Scientist: The target is a DUF4142 domain-containing protein from an Acidobacteriota bacterium, possibly just one domain of it: MARGWESKAIESQQDEASRERQPVDRRTDAQLARDAKRYELLLARGRIAADLEHAKHPAHRETLTRALSALDAHLHDLDTEL

The starting design is a 79-residue minibinder: SKIDKALETLKLFIYVIASAFGIEDDSEFVEELEKAVKKVIEENPDLDDDALIEKIYEVNLKNFDEIEKKIKKEAKDNQ

Here is the predicted structure of the unmutated complex.
């Protein structure tokens, strides 16, 4: 289940889920916590990336680059934990 | 101010690193950051904001390697 749970989950729900099962609710406690954390990190990432586009000082740019690297590693860990 | 914005960026940076290692209370690390920033300002009263900001980020990078190591160790100890 490598993708589709960030922002596209609603699209797949329209199709054939008219009748069979509701696994979304049971799986959601741990998945909801991870999705919420992922969303939070994506917001932080966007703000840091925007700041980096305007940062001119070398140490400032390096700080932002290290923040992005740590964010991307954390996002990768969230995506590959399962 | 430019200095206030730099401080907020550095606080966000600490939040990101602490969060990546599952540490929810970053207050000790934020206090260390605030002390380091205050010291830079006090030691360099003649620098303009741009020069202060550069120095603040330089000091942060030096100190943050140490802080990042402490965060990683704390996270590992909690496993």
């Amino acid at each position: 289940m490598a993708r589709g749970w960030e922002s596209k989950a609603i699209e797949s729900q329209q199709d054939e889920a008219s009748r069979e099962r509701q696994p979304v609710d049971r799986r959601t406690d741990a998945q909801l916590a991870r999705d919420a954390k992922r969303y939070e990190l994506l917001l932080a990432r966007g703000r840091i990336a925007a700041d980096l586009e305007h940062a001119k000082h070398p140490a400032h740019r390096e700080t932002l680059t290290r923040a992005l690297s740590a964010l991307d590693a954390h996002l990768h860990d969230l995506d590959t934990e399962l | 101010s430019k200095i206030d914005k730099a401080l907020e960026t550095l606080k966000l940076f600490i939040y990101v690193i602490a969060s990546a290692f599952g540490i929810e209370d970053d207050s000790e690390f934020v206090e260390e950051l605030e002390k380091a920033v205050k010291k830079v300002i006090e030691e360099n009263p003649d620098l303009d904001d741009d020069a202060l900001i550069e120095k603040i980020y330089e000091v942060n990078l030096k100190n943050f390697d140490e802080i990042e190591k402490k965060i990683k160790k704390e996270a590992k100890d909690n496993q």

Where do they meet?

Colleague: On a mostly helical face of the target. The binder's first helix runs past target K37, E40, A44, L71 and H74, and its third covers target H57 through R66. Structures and outcomes alike are in silico predictions, not measurements.

Scientist: Binder L61 rests on target A59, E62 and T63, and binder D65 forms a salt bridge with target R66. Is L to Q at position 61, with D to E at position 65, harmful or helpful?

Colleague: Harmful, by prediction. The model cannot place this variant confidently on the target. Losing leucine's nonpolar surface may be the cost, but the two replacements are not separated.

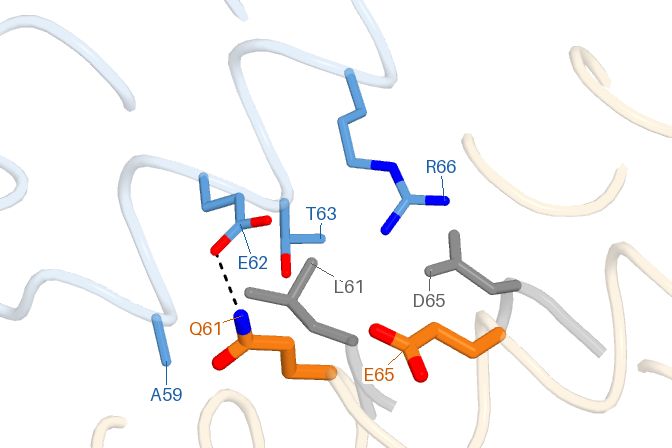
Replacements at binder positions 61 and 65 near target A59, E62, T63 and R66, with old side chains gray, new ones orange and target residues blue. Here and below, any dashes link polar atoms that lie close in one sampled model; the discussion ignores those that don't recur across predictions.

Scientist: Binder I53 has no steady target contact, while Y57 lies against target A59, H60 and T63 and hydrogen-bonds to H60. Do I to S at position 53 and Y to W at position 57 gain affinity?

Colleague: No, predicted affinity is about unchanged, so neither is kept. S53 makes no steady contact either, and W57 covers the same three residues without the hydrogen bond. Binder E58 picks up target H57, while L61 loses target T63. Aromatic packing may matter more at 57 than the hydroxyl.

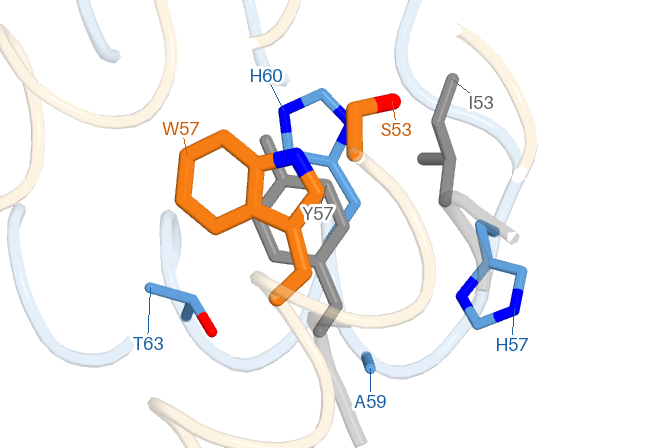
Y to W at position 57 and I to S at position 53, with target H57, A59, H60 and T63.

Scientist: Binder E54 touches and hydrogen-bonds to target H57. What would you expect from E to V at position 54?

Colleague: Expect weaker binding, likely. No reliable pose emerges. Valine may be too short to engage the histidine, and its branching suits helices poorly.

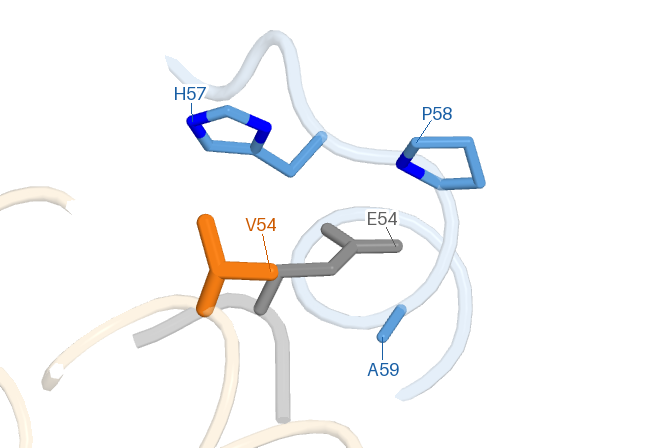
E to V at position 54, beside target H57, P58 and A59.

Scientist: Binder V16 sits against target L71. Can you tell me whether V to M at position 16 improves affinity?

Colleague: No, predicted affinity drops, and the binder's placement becomes uncertain. Both side chains are nonpolar, so perhaps the space is too snug for a larger one.

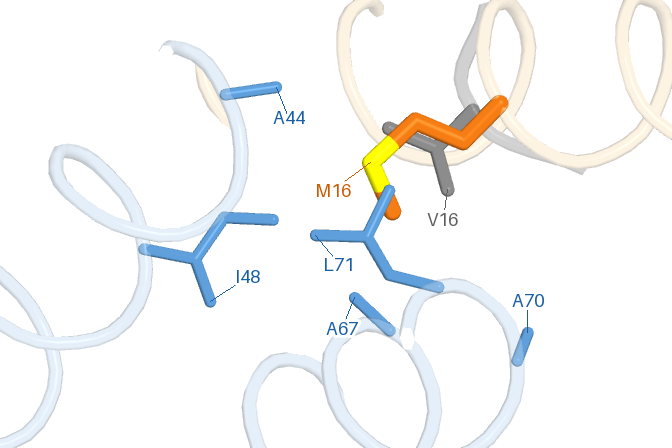
V to M at position 16, among target A44, I48, A67, A70 and L71.

Scientist: Binder K5 has no steady partner, and S19 hydrogen-bonds to target K37. True or false: K to Y at position 5, with S to D at position 19, would outperform the starting design.

Colleague: True in the model, and this becomes the best design so far. Y5 packs against target D51 and hydrogen-bonds to it. D19 touches target K37 and H74, with a salt bridge to the lysine and a hydrogen bond to the histidine. Either the new tyrosine contact or the charge pairing could explain the gain.

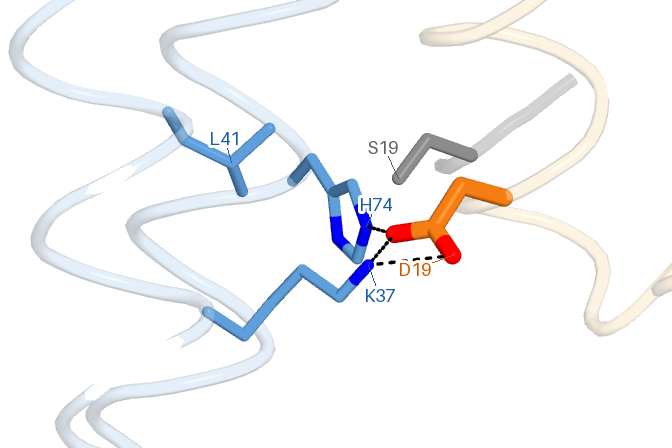
S to D at position 19, with target K37, L41 and H74.

Scientist: In that design, binder Y15 hydrogen-bonds to target K37 and E40, and A20 touches target H74. Do Y to H at position 15 and A to W at position 20 help or harm?

Colleague: They are predicted to do considerable harm. W20 reaches target A70, A73 and H74 and hydrogen-bonds to D77, but H15 holds no steady contact. Binder D19 also loses its hydrogen bond to H74, and F13 leaves target T63. Histidine may be too short, or tryptophan's bulk may disturb its neighbors.

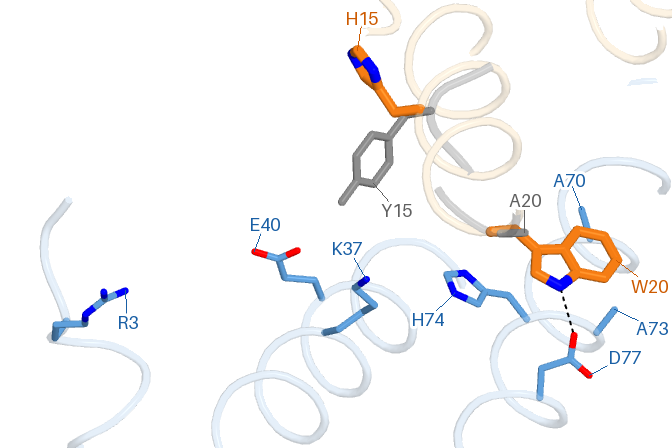
A to W at position 20 and Y to H at position 15, with target K37, E40, A70, A73, H74 and D77.

Scientist: Binder D19 engages target K37 and H74, and E68 forms a salt bridge with target R66. Is D to F at position 19, with E to D at position 68, a gain in affinity?

Colleague: No, computed affinity falls sharply, with no dependable pose. Phenylalanine cannot pair with lysine's charge, and the shorter acid at 68 may struggle to reach the arginine. Either could contribute.

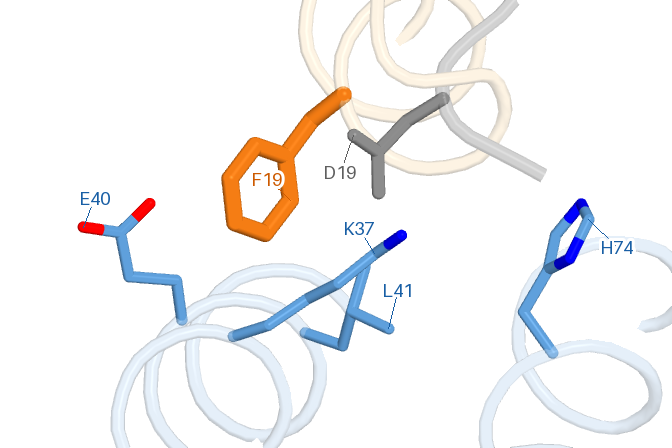
D to F at position 19, near target K37, E40, L41 and H74.

Scientist: Binder Y5 hydrogen-bonds to target D51, and Y15 to target K37 and E40. What should I expect from Y to D at position 5 and Y to F at position 15?

Colleague: Expect much weaker binding. D5 has no steady contact, and F15 only grazes target E40 and L41. Binder L12 loses target A44, and E58 loses A59. Plausibly, an aspartate at 5 is repelled by D51, while phenylalanine lacks the hydroxyl that K37 and E40 used.

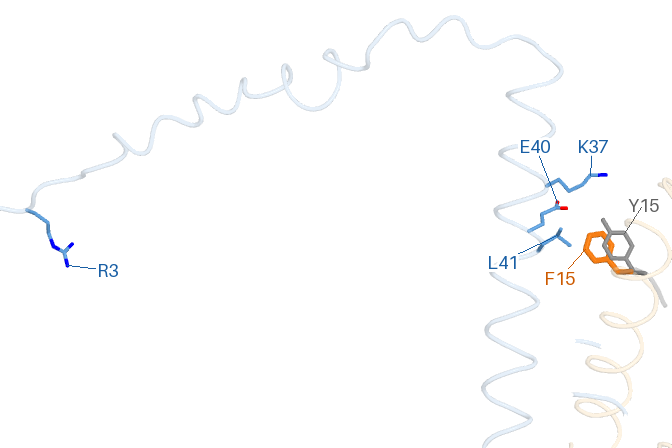
Y to F at position 15, with target R3, K37, E40 and L41.

Scientist: Binder E54 rests on target H57, and Y57 covers target A59, H60 and T63. Could you say whether E to Q at position 54, with Y to S at position 57, improves affinity?

Colleague: No, modelled affinity drops steeply, and the complex has no convincing arrangement. Serine probably leaves a gap where the ring was, though the glutamine may share the blame.

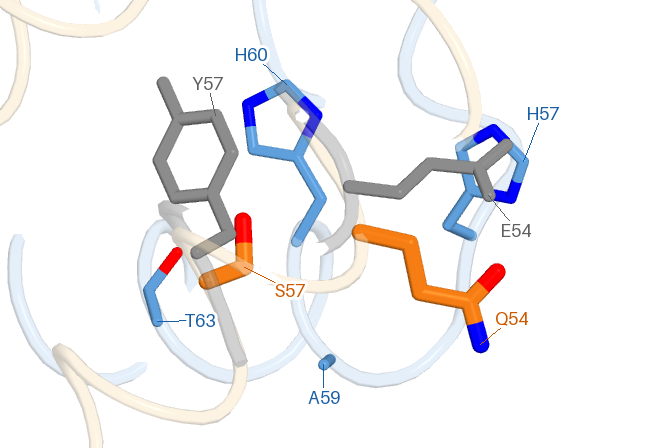
Y to S at position 57 and E to Q at position 54, with target H57, A59, H60 and T63.

Scientist: Binder L12 touches target A44 and I48, E54 touches H57, and L61 touches A59, E62 and T63. True or false: L to R at position 12, E to L at position 54 and L to V at position 61 would beat the best design so far.

Colleague: False, the variant is predicted to do far worse and cannot be placed with confidence. Arginine brings charge to a nonpolar patch and valine shortens the reach from 61. Both are suspects, but three replacements leave the cause open.

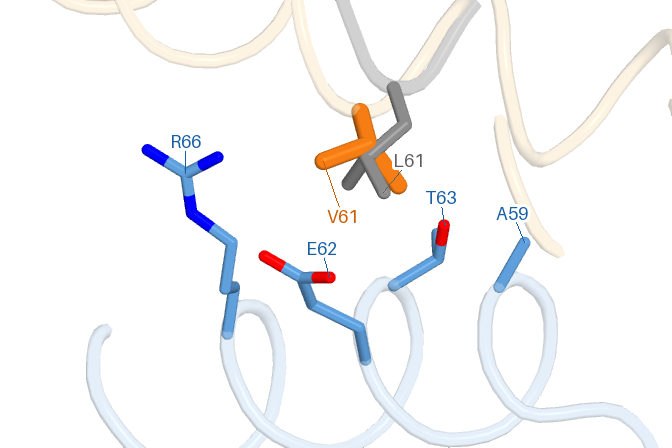
L to V at position 61, beside target A59, E62, T63 and R66.

Scientist: Binder E54 still meets target H57, Y57 packs around and hydrogen-bonds to target H60, and D65 pairs with target R66. Are E to Y at position 54, Y to F at position 57 and D to E at position 65 harmful or helpful?

Colleague: Helpful, the model predicts, and all three carry forward. Y54 lies against target H57 and H60, F57 keeps the packing on A59, H60 and T63, and E65 has no steady contact. Binder Y5 now hydrogen-bonds to H60 and V16 reaches target H74, although F13 loses T63. Aromatic rings gathering around the histidines may explain the gain, but no single replacement can be credited.

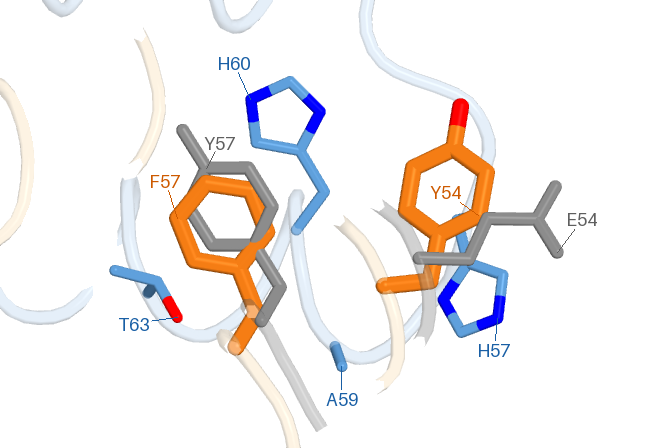
Y to F at position 57 and E to Y at position 54, with target H57, A59, H60 and T63.

Scientist: Binder F64 has no steady contact with the target. Does F to L at position 64 gain affinity?

Colleague: Yes, predicted affinity improves, and the leucine stays. It has no steady target contact either, but binder I17 now touches target A70, E65 rests on target R66, and L61 makes a backbone hydrogen bond with R66. The effect looks indirect, perhaps because the binder's helices settle differently around a smaller side chain.

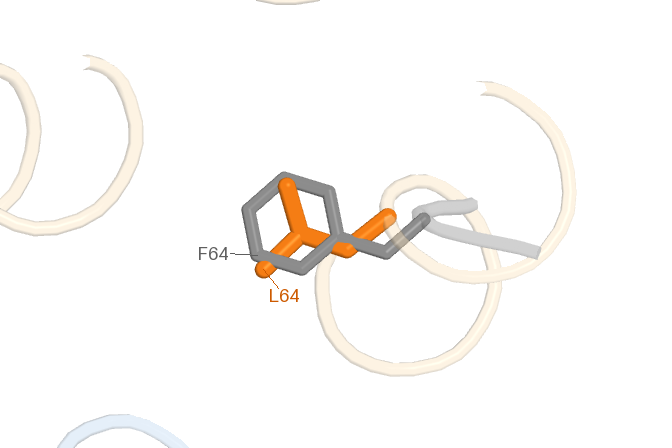
F to L at position 64, with no target residue close enough to be drawn.

Scientist: Binder L12 contacts target A44 and I48, V16 contacts A70, L71 and H74, and E65 now has a salt bridge to R66. What would you expect from L to Y at position 12, V to I at position 16 and E to Y at position 65?

Colleague: Probably weaker binding, by prediction. Y12 keeps both partners, but I16 loses H74 and Y65 touches R66 without a salt bridge. Binder F13 and I17 leave target A70, and Y54 leaves H60. Extra bulk may push the first helix outward, and the lost charge may also count.

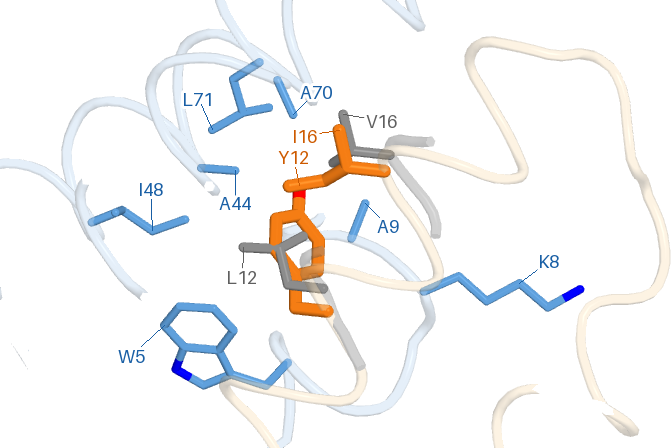
L to Y at position 12 and V to I at position 16, with target A44, I48, A70 and L71.

Scientist: Binder T9 only brushes target T63 and L64, and V30, in the second helix, has no steady target contact. Would you tell me whether T to L at position 9, with V to I at position 30, improves affinity?

Colleague: Yes, computed affinity rises, and both join the best design so far. L9 packs against target T63 and L64, while I30 stays out of contact and binder F13 loses target A67. Leucine plausibly fills a space threonine left open, though I30 could help from within the binder.

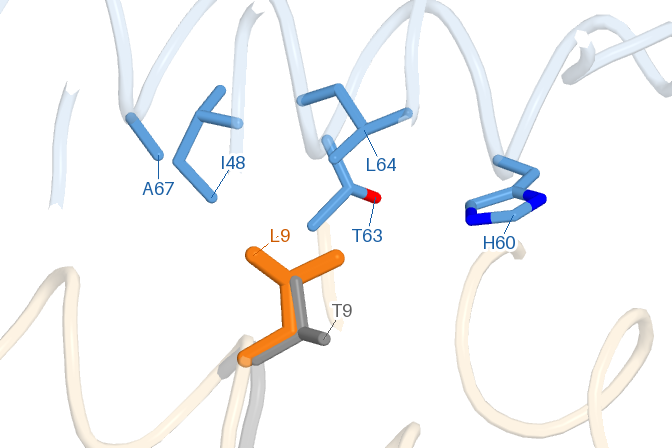
T to L at position 9, among target I48, H60, T63, L64 and A67.

Scientist: Binder D19 retains its salt bridge to target K37 and hydrogen bond to target H74. True or false: D to H at position 19 would outperform the best design so far.

Colleague: False, it is predicted to fall far short. H19 hydrogen-bonds to K37, but the salt bridge and the H74 contacts disappear, and binder Y15 loses its bond to K37. This lone replacement suggests that the carboxylate matters, and that a hydrogen bond to the lysine is not enough.

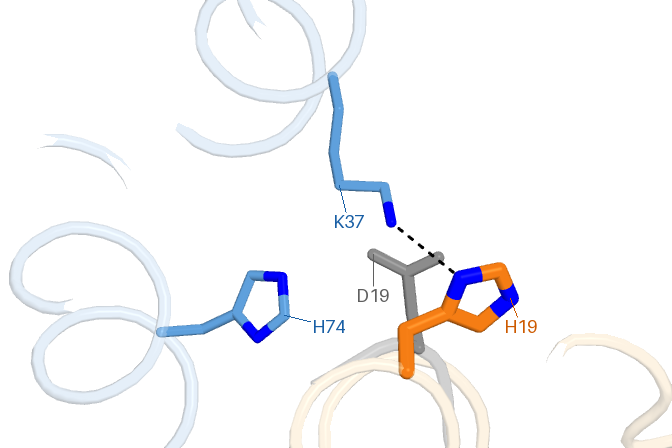
D to H at position 19, with target K37 and H74.

Scientist: Binder D19 links target K37 and H74, A20 touches H74 and makes a backbone hydrogen bond with it, and Y54 contacts target H57 and H60. Do D to Q at position 19, A to L at position 20 and Y to N at position 54 harm or help?

Colleague: They are very harmful in the prediction. Q19 hydrogen-bonds to K37 and touches H74, but has no salt bridge. L20 meets target A73 and H74 without the backbone bond, N54 keeps only H57, and binder V16 loses H74. The missing charge fits the earlier results at 19, although all three may contribute.

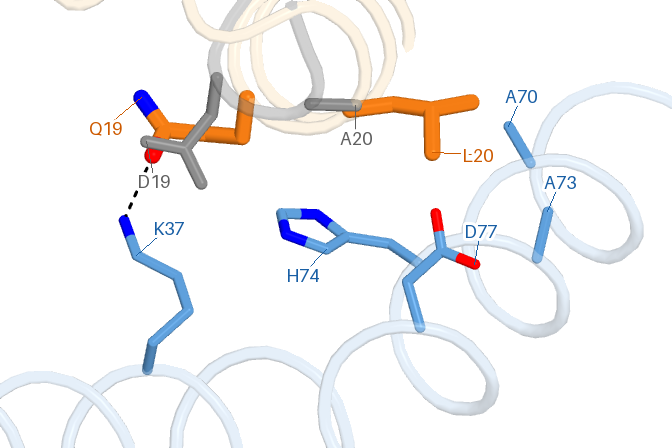
D to Q at position 19 and A to L at position 20, with target K37, A70, A73, H74 and D77.

Scientist: Which design comes out best overall?

Colleague: The one that adds Y5, L9, D19, I30, Y54, F57, L64 and E65 to the starting design. It has a confidently modelled interface and is predicted to bind far better than the start: SKIDYALELLKLFIYVIADAFGIEDDSEFIEELEKAVKKVIEENPDLDDDALIYKIFEVNLKNLEEIEKKIKKEAKDNQ

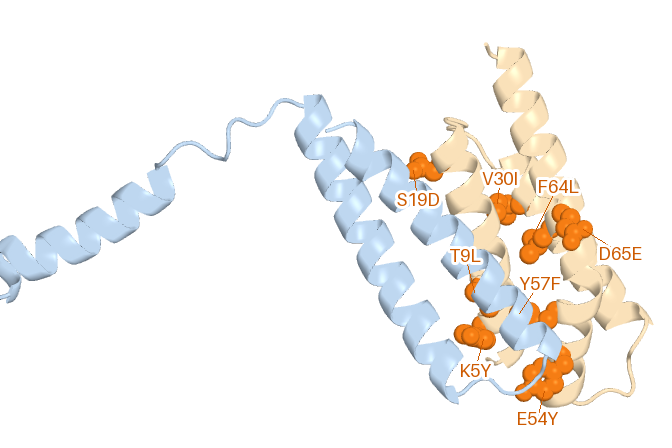
The final complex, with the target pale blue, the binder pale orange and side chains that differ from the start as orange spheres.

Scientist: So what does this target want from a binder?

Colleague: On the binder's first helix, the predictions favor a nonpolar middle with polar anchors on both sides. L9, L12, F13, V16 and I17 cover target A44, I48, T63, L64, A70 and L71. At one end, Y5 hydrogen-bonds to target D51 and H60. At the other, Y15 meets target K37 and E40, and D19 links K37 and H74 beside a small A20. The aspartate at 19 has the clearest support.

On the third helix, they favor aromatic rings at 54 and 57 against target H57 and H60, leucine at 61, an acid at 65 near target R66, and leucine over phenylalanine at 64, outside the contact surface.

They disfavor removing the charge at 19, enlarging 16 or putting valine at 54. With less certainty, since these came in combinations, they also argue against charge or bulk at 12, bulk at 20, a small residue at 57, and replacing L61 or the tyrosines at 5 and 15.